# Redesigning a minibinder for an anti-sigma factor antagonist

A phenylalanine stands at one end of our binding site, offering its aromatic ring to a partner. Beyond it lie helices and loops that mix hydrophobic and polar side chains. The target is an anti-sigma factor antagonist from a candidate division KSB1 bacterium.

Here is the target sequence: MLFHFYSAEQMMYCETRHENKVLIVSIASHETHFALAHELRTTVFQHIDNGERRMLVDLSRCEFIDSTFLGVLVGSAKKMNAAQGEFKLAGLGRNVRRLLQLTNLNRVFEAYENRQEALAAFYNCREVF

And here is our starting minibinder, 63 residues long: MLERLRELLEILKRLANNEIAKEAAESLEDLYEVFESIGGSEESLEEYLQQLEAAIEYARQQQ

The predicted pose of the binder on its target:
């Protein structure tokens, strides 16, 4: 991953890995800004277009998010829902949780305290019967 | 306040001529639709307004 011919929006803030067939997108920044929002959107949308149907955005290292980034999360959830996949958040700090409550987005997102709990939720089928 | 936010969002959409600005406009529109549908606190709408103004300024500087 180095830097690229066009440097500014290189994939420097979003780290991806698969765990148990879930794509985990980890945000490696304390706070968000336009370039990070762009990188997240690019990462998420490309992976959904490539067939990923279980995605977790891990915000445990991110203390502050802005409305543009929050809009990316909304658009990402919409896109994954349209593909009949699952989109979850994990690791919400106090400030992010408060923002979700103030925007009523706590009613929209499946959010978990940590990555382990979120991963377990992708495989919970107790109520499918 | 939603009328004012819609007006600013339309300004941003007209100004956006690079990938980052266009995506910011789309993302902020997605969030606007949530506010329109299920509401948001006055504090969250003020934060959205500040972010929308910042996005407009960013788009102008890229002209």
């Amino acid at each position: 991953m180095l830097f690229h011919f066009y440097s500014a929006e290189q994939m420097m803030y979003c780290e991806t890995r698969h765990e148990n067939k879930v794509l985990i997108v980890s945000i490696a920044s304390h706070e968000t800004h336009f370039a990070l929002a762009h990188e997240l959107r690019t990462t998420v949308f490309q992976h959904i277009d490539n067939g990923e149907r279980r995605m977790l955005v891990d915000l445990s290292r991110c203390e502050f998010i802005d409305s543009t980034f929050l809009g990316v999360l909304v658009g990402s959830a919409k896109k994954m829902n349209a593909a009949q996949g699952e989109f979850k958040l994990a690791g919400l700090g106090r400030n992010v949780r408060r923002l979700l409550q103030l925007t009523n987005l706590n009613r929209v997102f499946e959010a978990y305290e940590n990555r382990q709990e979120a991963l377990a939720a992708f495989y919970n089928c107790r109520e499918v019967f | 306040m939603l009328e004012r936010l819609r007006e600013l969002l339309e300004i941003l959409k007209r100004l956006a001529n690079n990938e980052i600005a266009k995506e910011a406009a789309e993302s902020l529109e997605d969030l606007y639709e949530v506010f329109e549908s299920i509401g948001g606190s006055e504090e969250s709408l003020e934060e959205y307004l500040q972010q929308l103004e910042a996005a407009i300024e960013y788009a102008r500087q890229q002209q």

The binder meets the site mainly through its second and third helices. Each candidate makes replacements in the incumbent, the best design so far, and is compared with it. Every structure and outcome here comes from computation, with nothing measured in an assay.

## 1. L31I + E43R + S44G

We begin with L31I + E43R + S44G, a large predicted loss. In the incumbent, binder L31 rests against target S67 and L70, binder E43 pairs with target R98, and binder S44 hydrogen-bonds to the backbone of target L102. The candidate has no reliable binding pose. Charge reversal, a missing hydroxyl and altered branching could each contribute.

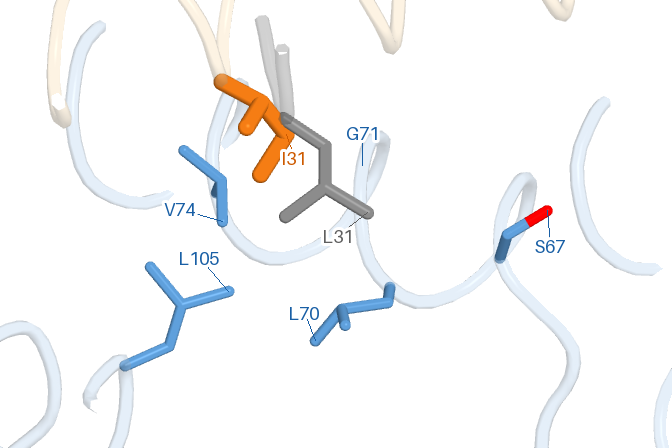
L31I near target S67, L70 and V74, with the old side chain gray, the new one orange and target residues blue. These views use one predicted model apiece and draw its polar contacts as dashes; the discussion ignores those that don't recur across predictions.

## 2. L31Y + V34L

L31Y + V34L is computed to be strongly unfavorable. Both helix 2 residues keep their partners and reach further, binder Y31 to target T103 and L105, and binder L34 to target V108. Yet binder E33 loses its salt bridge to target K78, and binder S44 its hydrogen bond to target L102. The added bulk may disturb how the binder sits.

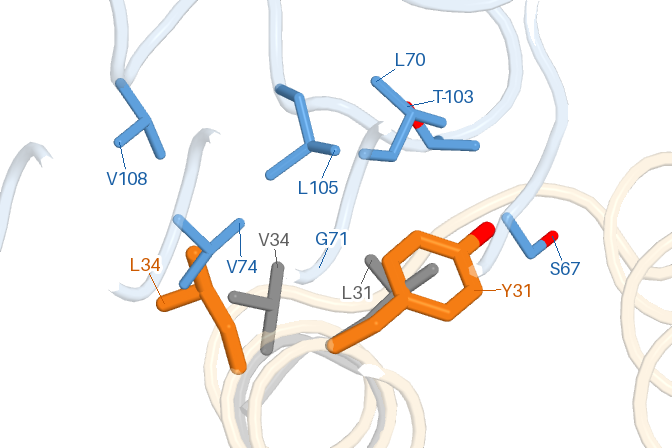
L31Y + V34L among target L70, V74, T103, L105 and V108.

## 3. V34H

On its own, V34H is predicted to impair binding severely. Binder V34 nestles against target V74 and L105, whereas the histidine version cannot be placed with confidence. A larger, polar ring probably suits this hydrophobic patch poorly.

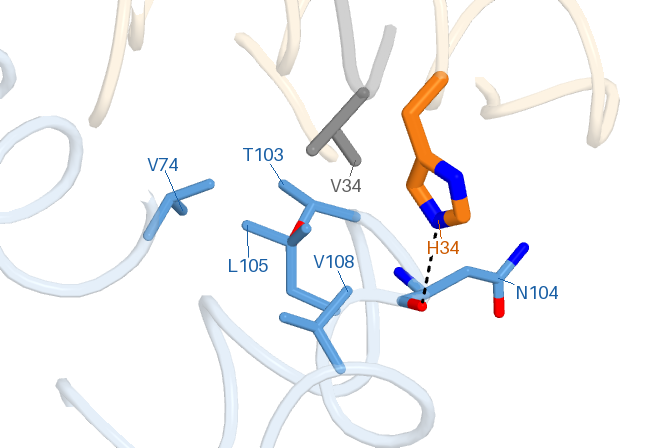
V34H beside target V74, L105 and V108.

## 4. A24L + L31E + S44P

A24L + L31E + S44P is predicted to be highly deleterious, leaving the pose uncertain. Binder A24, which touches target F34, grows larger. Binder position 31 brings a charge toward target L70, and proline removes the binder's S44 hydroxyl while constraining helix 3. We cannot separate these effects, so the starting design remains the incumbent.

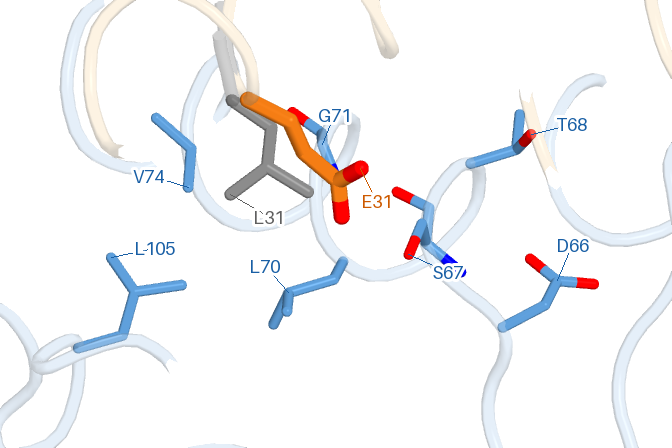
L31E laid onto the earlier design's pose, near target S67, L70 and V74.

## 5. S27A + I38N

S27A + I38N gives a predicted gain. Binder A27 keeps serine's contacts with target G71 and V72 and adds target T68. Alanine favors helices and plausibly fits this close approach without burying a hydroxyl. Binder N38 retains the backbone hydrogen bond to target N104, though isoleucine's packing and a neighboring bond from binder G39 disappear. Neither replacement can claim the credit alone, and both enter the incumbent.

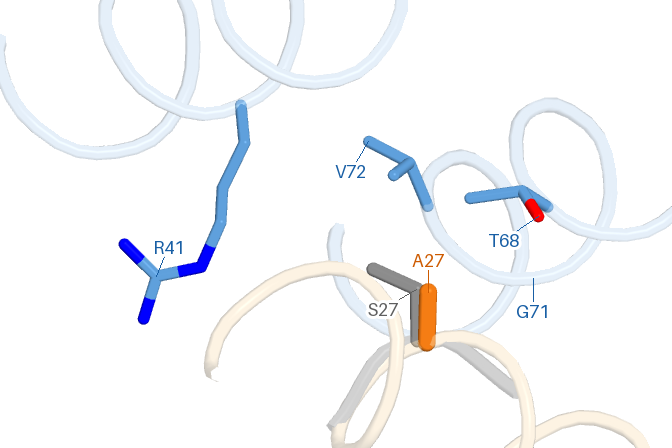
S27A facing target T68, G71 and V72.

## 6. A27E

With A27E we get a large predicted loss and no dependable pose. The binder's alanine lies against target T68, G71 and V72, where the glycine lets the helices approach closely. Glutamate is probably too long and too charged for that gap.

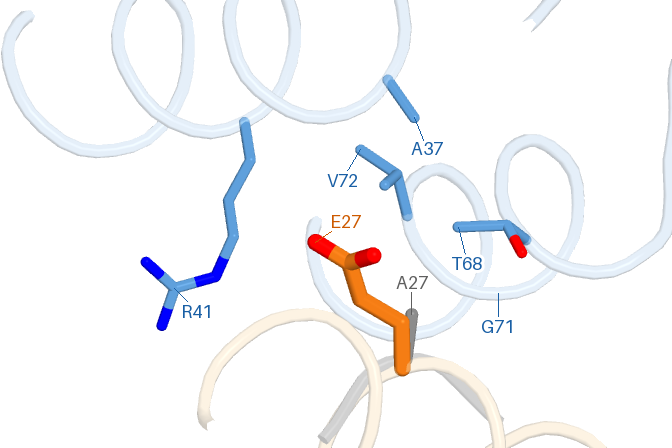
A27E near target R41, T68, G71 and V72.

## 7. E43Y + Q51R

The pair E43Y + Q51R is computed to be very unfavorable. Tyrosine cannot reproduce binder E43's salt bridge to target R98. Arginine replaces binder Q51, which touches target F34, D66 and S67 and hydrogen-bonds to T68. Without a trustworthy pose, we cannot tell which matters more.

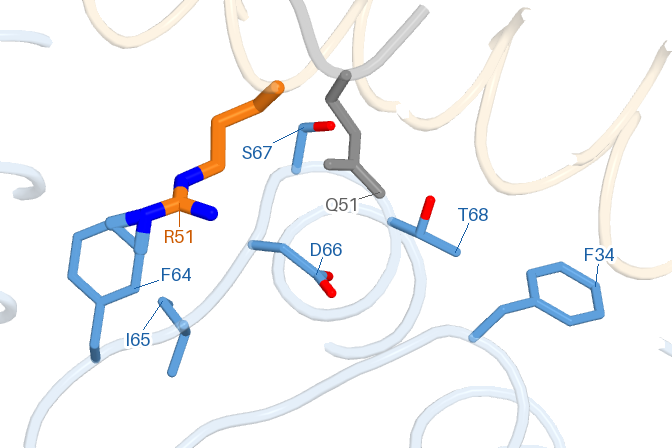
Q51R near target F34, D66, S67 and T68.

## 8. E23D + Q51R

E23D + Q51R is predicted to be neutral, and the incumbent stays. The shorter binder D23 preserves the hydrogen bond to target H38 and the salt bridge to target R41. Binder R51 still touches target D66 and S67 but gives up F34 and T68. Arginine is therefore tolerable in this company, which casts suspicion on E43Y in the previous candidate.

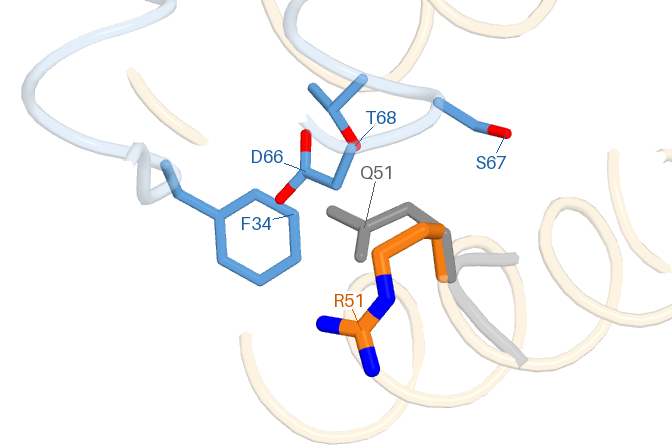
Q51R alongside target F34, D66, S67 and T68.

## 9. L31T + E43M

For L31T + E43M, the prediction is a steep loss, with the pose unresolved. Threonine offers target L70 less hydrophobic surface than binder L31 does. Methionine might preserve binder E43's contact with target L102, but cannot pair with target R98. Either could be responsible.

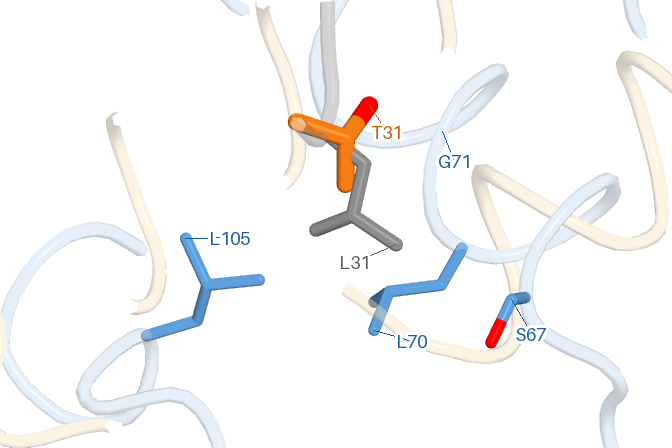
L31T laid onto the earlier design's pose, near target S67, L70 and L105.

## 10. F35N

The single replacement F35N is predicted to be severely deleterious. Binder F35 leans on target T103, and with asparagine no convincing complex emerges. That modest contact hardly explains so large an effect, so the ring may also support the binder's own fold.

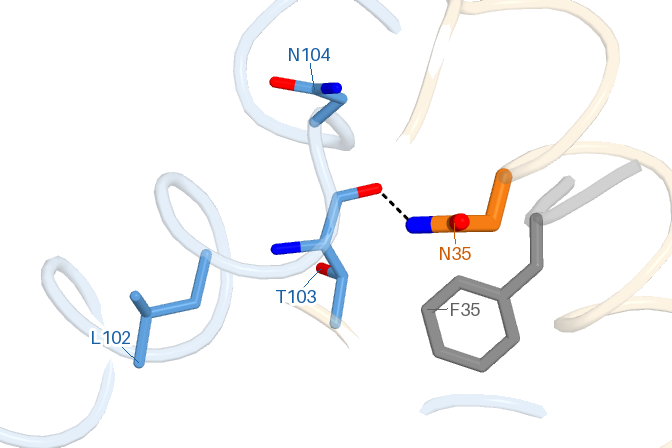
F35N beside target L102, T103 and N104.

## 11. S41A + Q51S

S41A + Q51S is predicted to impair binding greatly. In the incumbent, binder loop residue S41 makes a backbone hydrogen bond with target L102, while binder Q51 spans target F34 and D66 through T68. Now the pose shifts, neither new residue holds a stable contact, and binder A24 leaves target F34. Serine may be too short at position 51, and alanine may alter the loop.

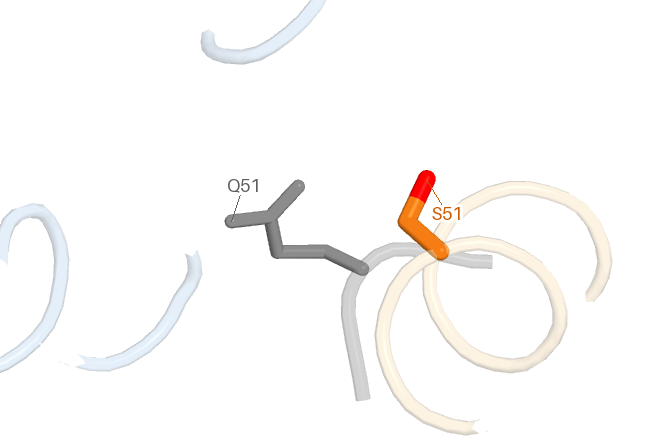
Q51S with the old binder laid onto the new pose, and no target residue close enough to be drawn.

## 12. A27K + G39R + A55I

A27K + G39R + A55I brings a major predicted loss and no credible pose. All three enlarge small binder residues: A27 against target G71, loop G39 grazing target T103 and N104, and A55 against target F34. Crowding by lysine would echo A27E, although this candidate does not isolate it.

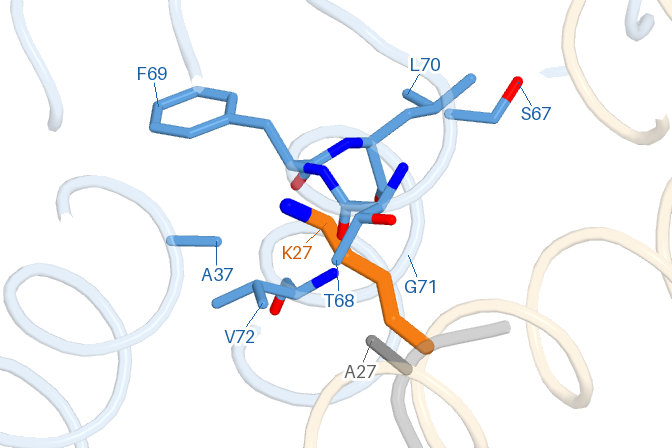
A27K laid onto the earlier design's pose, near target T68, G71 and V72.

## 13. E26N + L28Q + Q51E

We find E26N + L28Q + Q51E computed to be strongly unfavorable. Binder N26 loses glutamate's salt bridge to target R41. Binder Q28 trades some of leucine's packing for hydrogen bonds to target S67 and T68, and binder E51 bonds to S67 while leaving target F34, D66 and T68. The new bonds may not repay the cost of shedding water, particularly with a new acid near target D66.

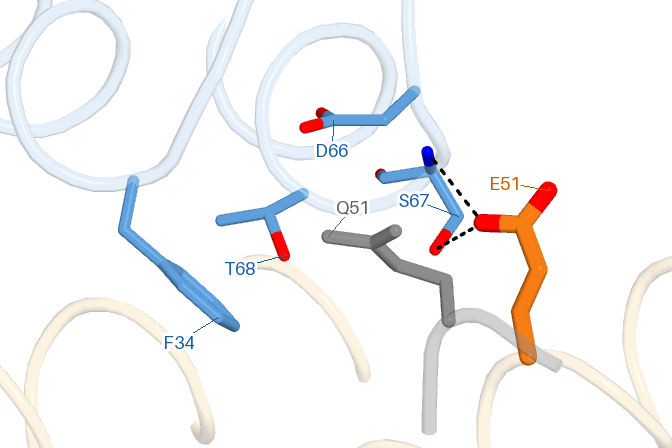
Q51E near target F34, D66, S67 and T68.

## 14. A24I

A24I alone is predicted to be beneficial and joins the incumbent. Where the binder's alanine touches only target F34, isoleucine also reaches target T68. A few neighboring contacts fade, including binder Q51's with target F34, but the larger hydrophobic side chain appears to fill the space beside the ring better.

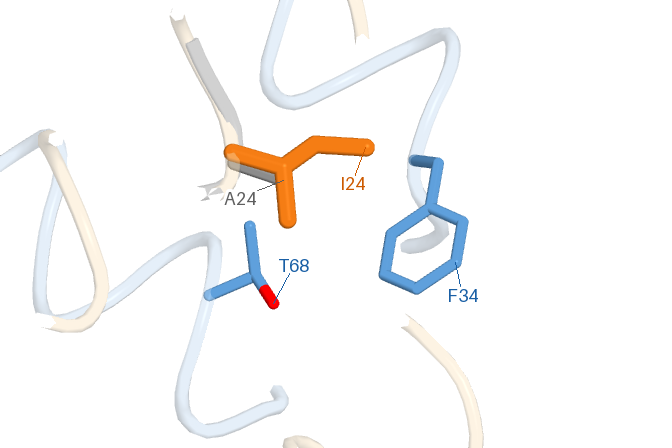
A24I beside target F34 and T68.

## 15. I20M

I20M leaves predicted binding essentially unchanged. Binder M20 keeps isoleucine's contact with target H38 and adds target F34, while binder L28 slips off target T68. This helix 2 position seems to accept either hydrophobic shape, and the incumbent keeps isoleucine.

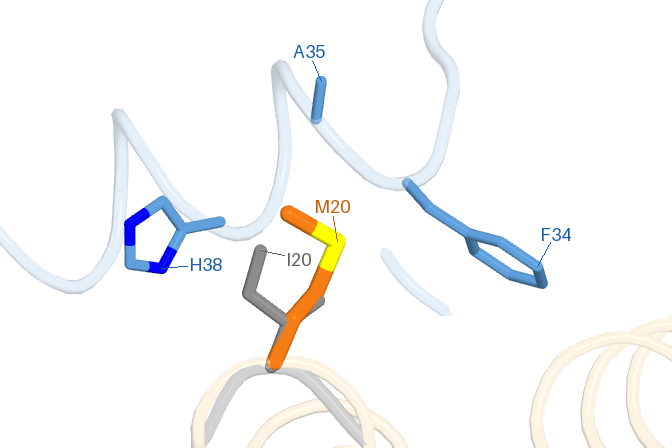
I20M near target F34, A35 and H38.

## 16. I20M + E23D + E47R

Together, I20M + E23D + E47R are predicted to improve binding, and all three are carried forward. Binder M20 touches target A35 as well as H38, and binder D23 preserves glutamate's bonds to target H38 and R41. Binder E47 only grazes target S67 and L99, and its arginine replacement sits near the like-charged target R98.

Elsewhere, binder Q51 and A54 gain contact with target F34, while binder E26 loses its salt bridge. The contacts do not clearly explain the gain. I20M is neutral alone and E23D belongs to an earlier neutral pair, but nothing isolates E47R.

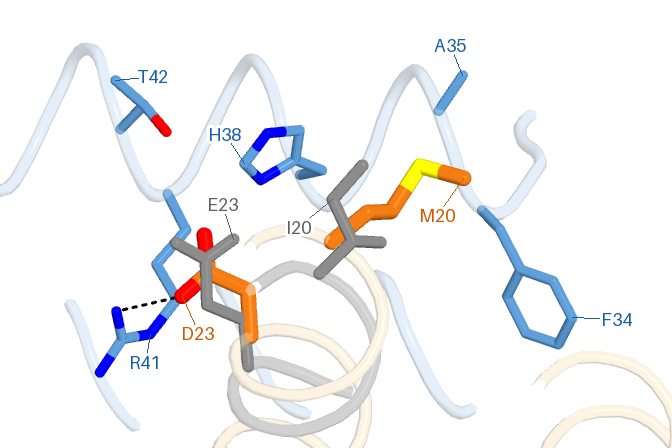
E23D + I20M near target A35, H38 and R41.

## 17. E19M + Y58R

E19M + Y58R is predicted to be neutral, so neither is kept. Binder position 19 only brushes target H38 with either side chain. Binder R58 lies against target F34 as the tyrosine does, perhaps using its long hydrocarbon stem.

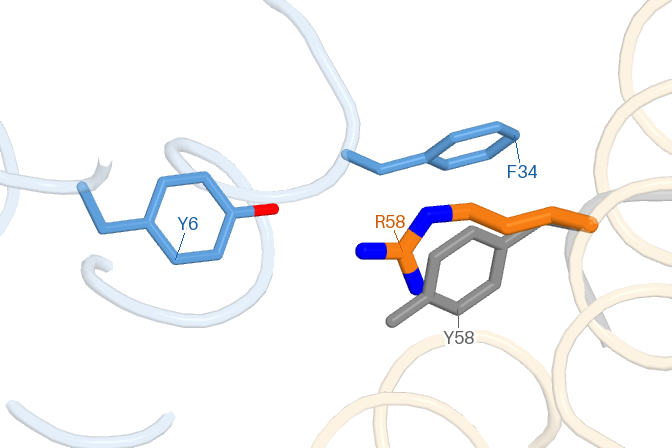
Y58R with target Y6 and F34.

## What this target wants

The best design is candidate 16, a large predicted gain over the start. It carries I20M + E23D + A24I + S27A + I38N + E47R.

Here is its sequence: MLERLRELLEILKRLANNEMAKDIAEALEDLYEVFESNGGSEESLERYLQQLEAAIEYARQQQ

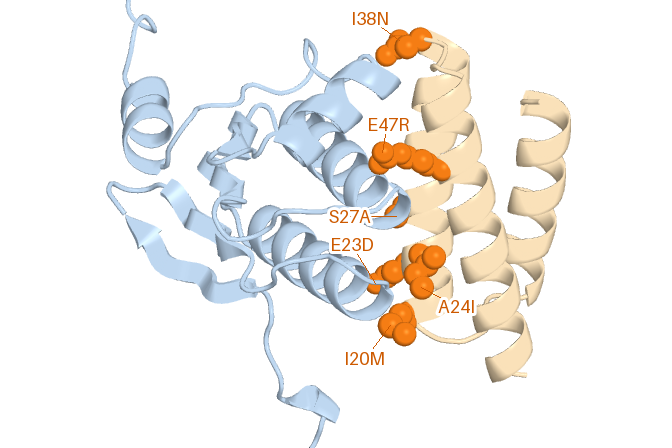
The final complex, with the target pale blue, the binder pale orange and side chains that differ from the start as orange spheres.

The predictions favor a closely fitted, largely hydrophobic face on binder helix 2. That means isoleucine at 24 against target F34 and T68, a small residue at 27 opposite target G71, valine at 34 against target V74 and L105, and phenylalanine at 35 by target T103. They also support keeping binder L28 and L31, although these change only alongside other replacements.

Around that face, the favored design places binder acids at 23 for target H38 and R41, at 30 and 33 for target K78, and at 43 for target R98. Binder S41 and S44 hold the backbone of target L102, and binder Q51 bonds to target T68. These preferences are less certain, since none is tested alone. Binder positions 19, 20 and 58 appear more permissive.

The clearest things to avoid in the binder are a long, charged side chain at 27, a polar ring at 34 and a small polar residue at 35. Extra contacts alone do not secure a predicted gain: this target seems to want each side chain matched to the size and polarity of its space.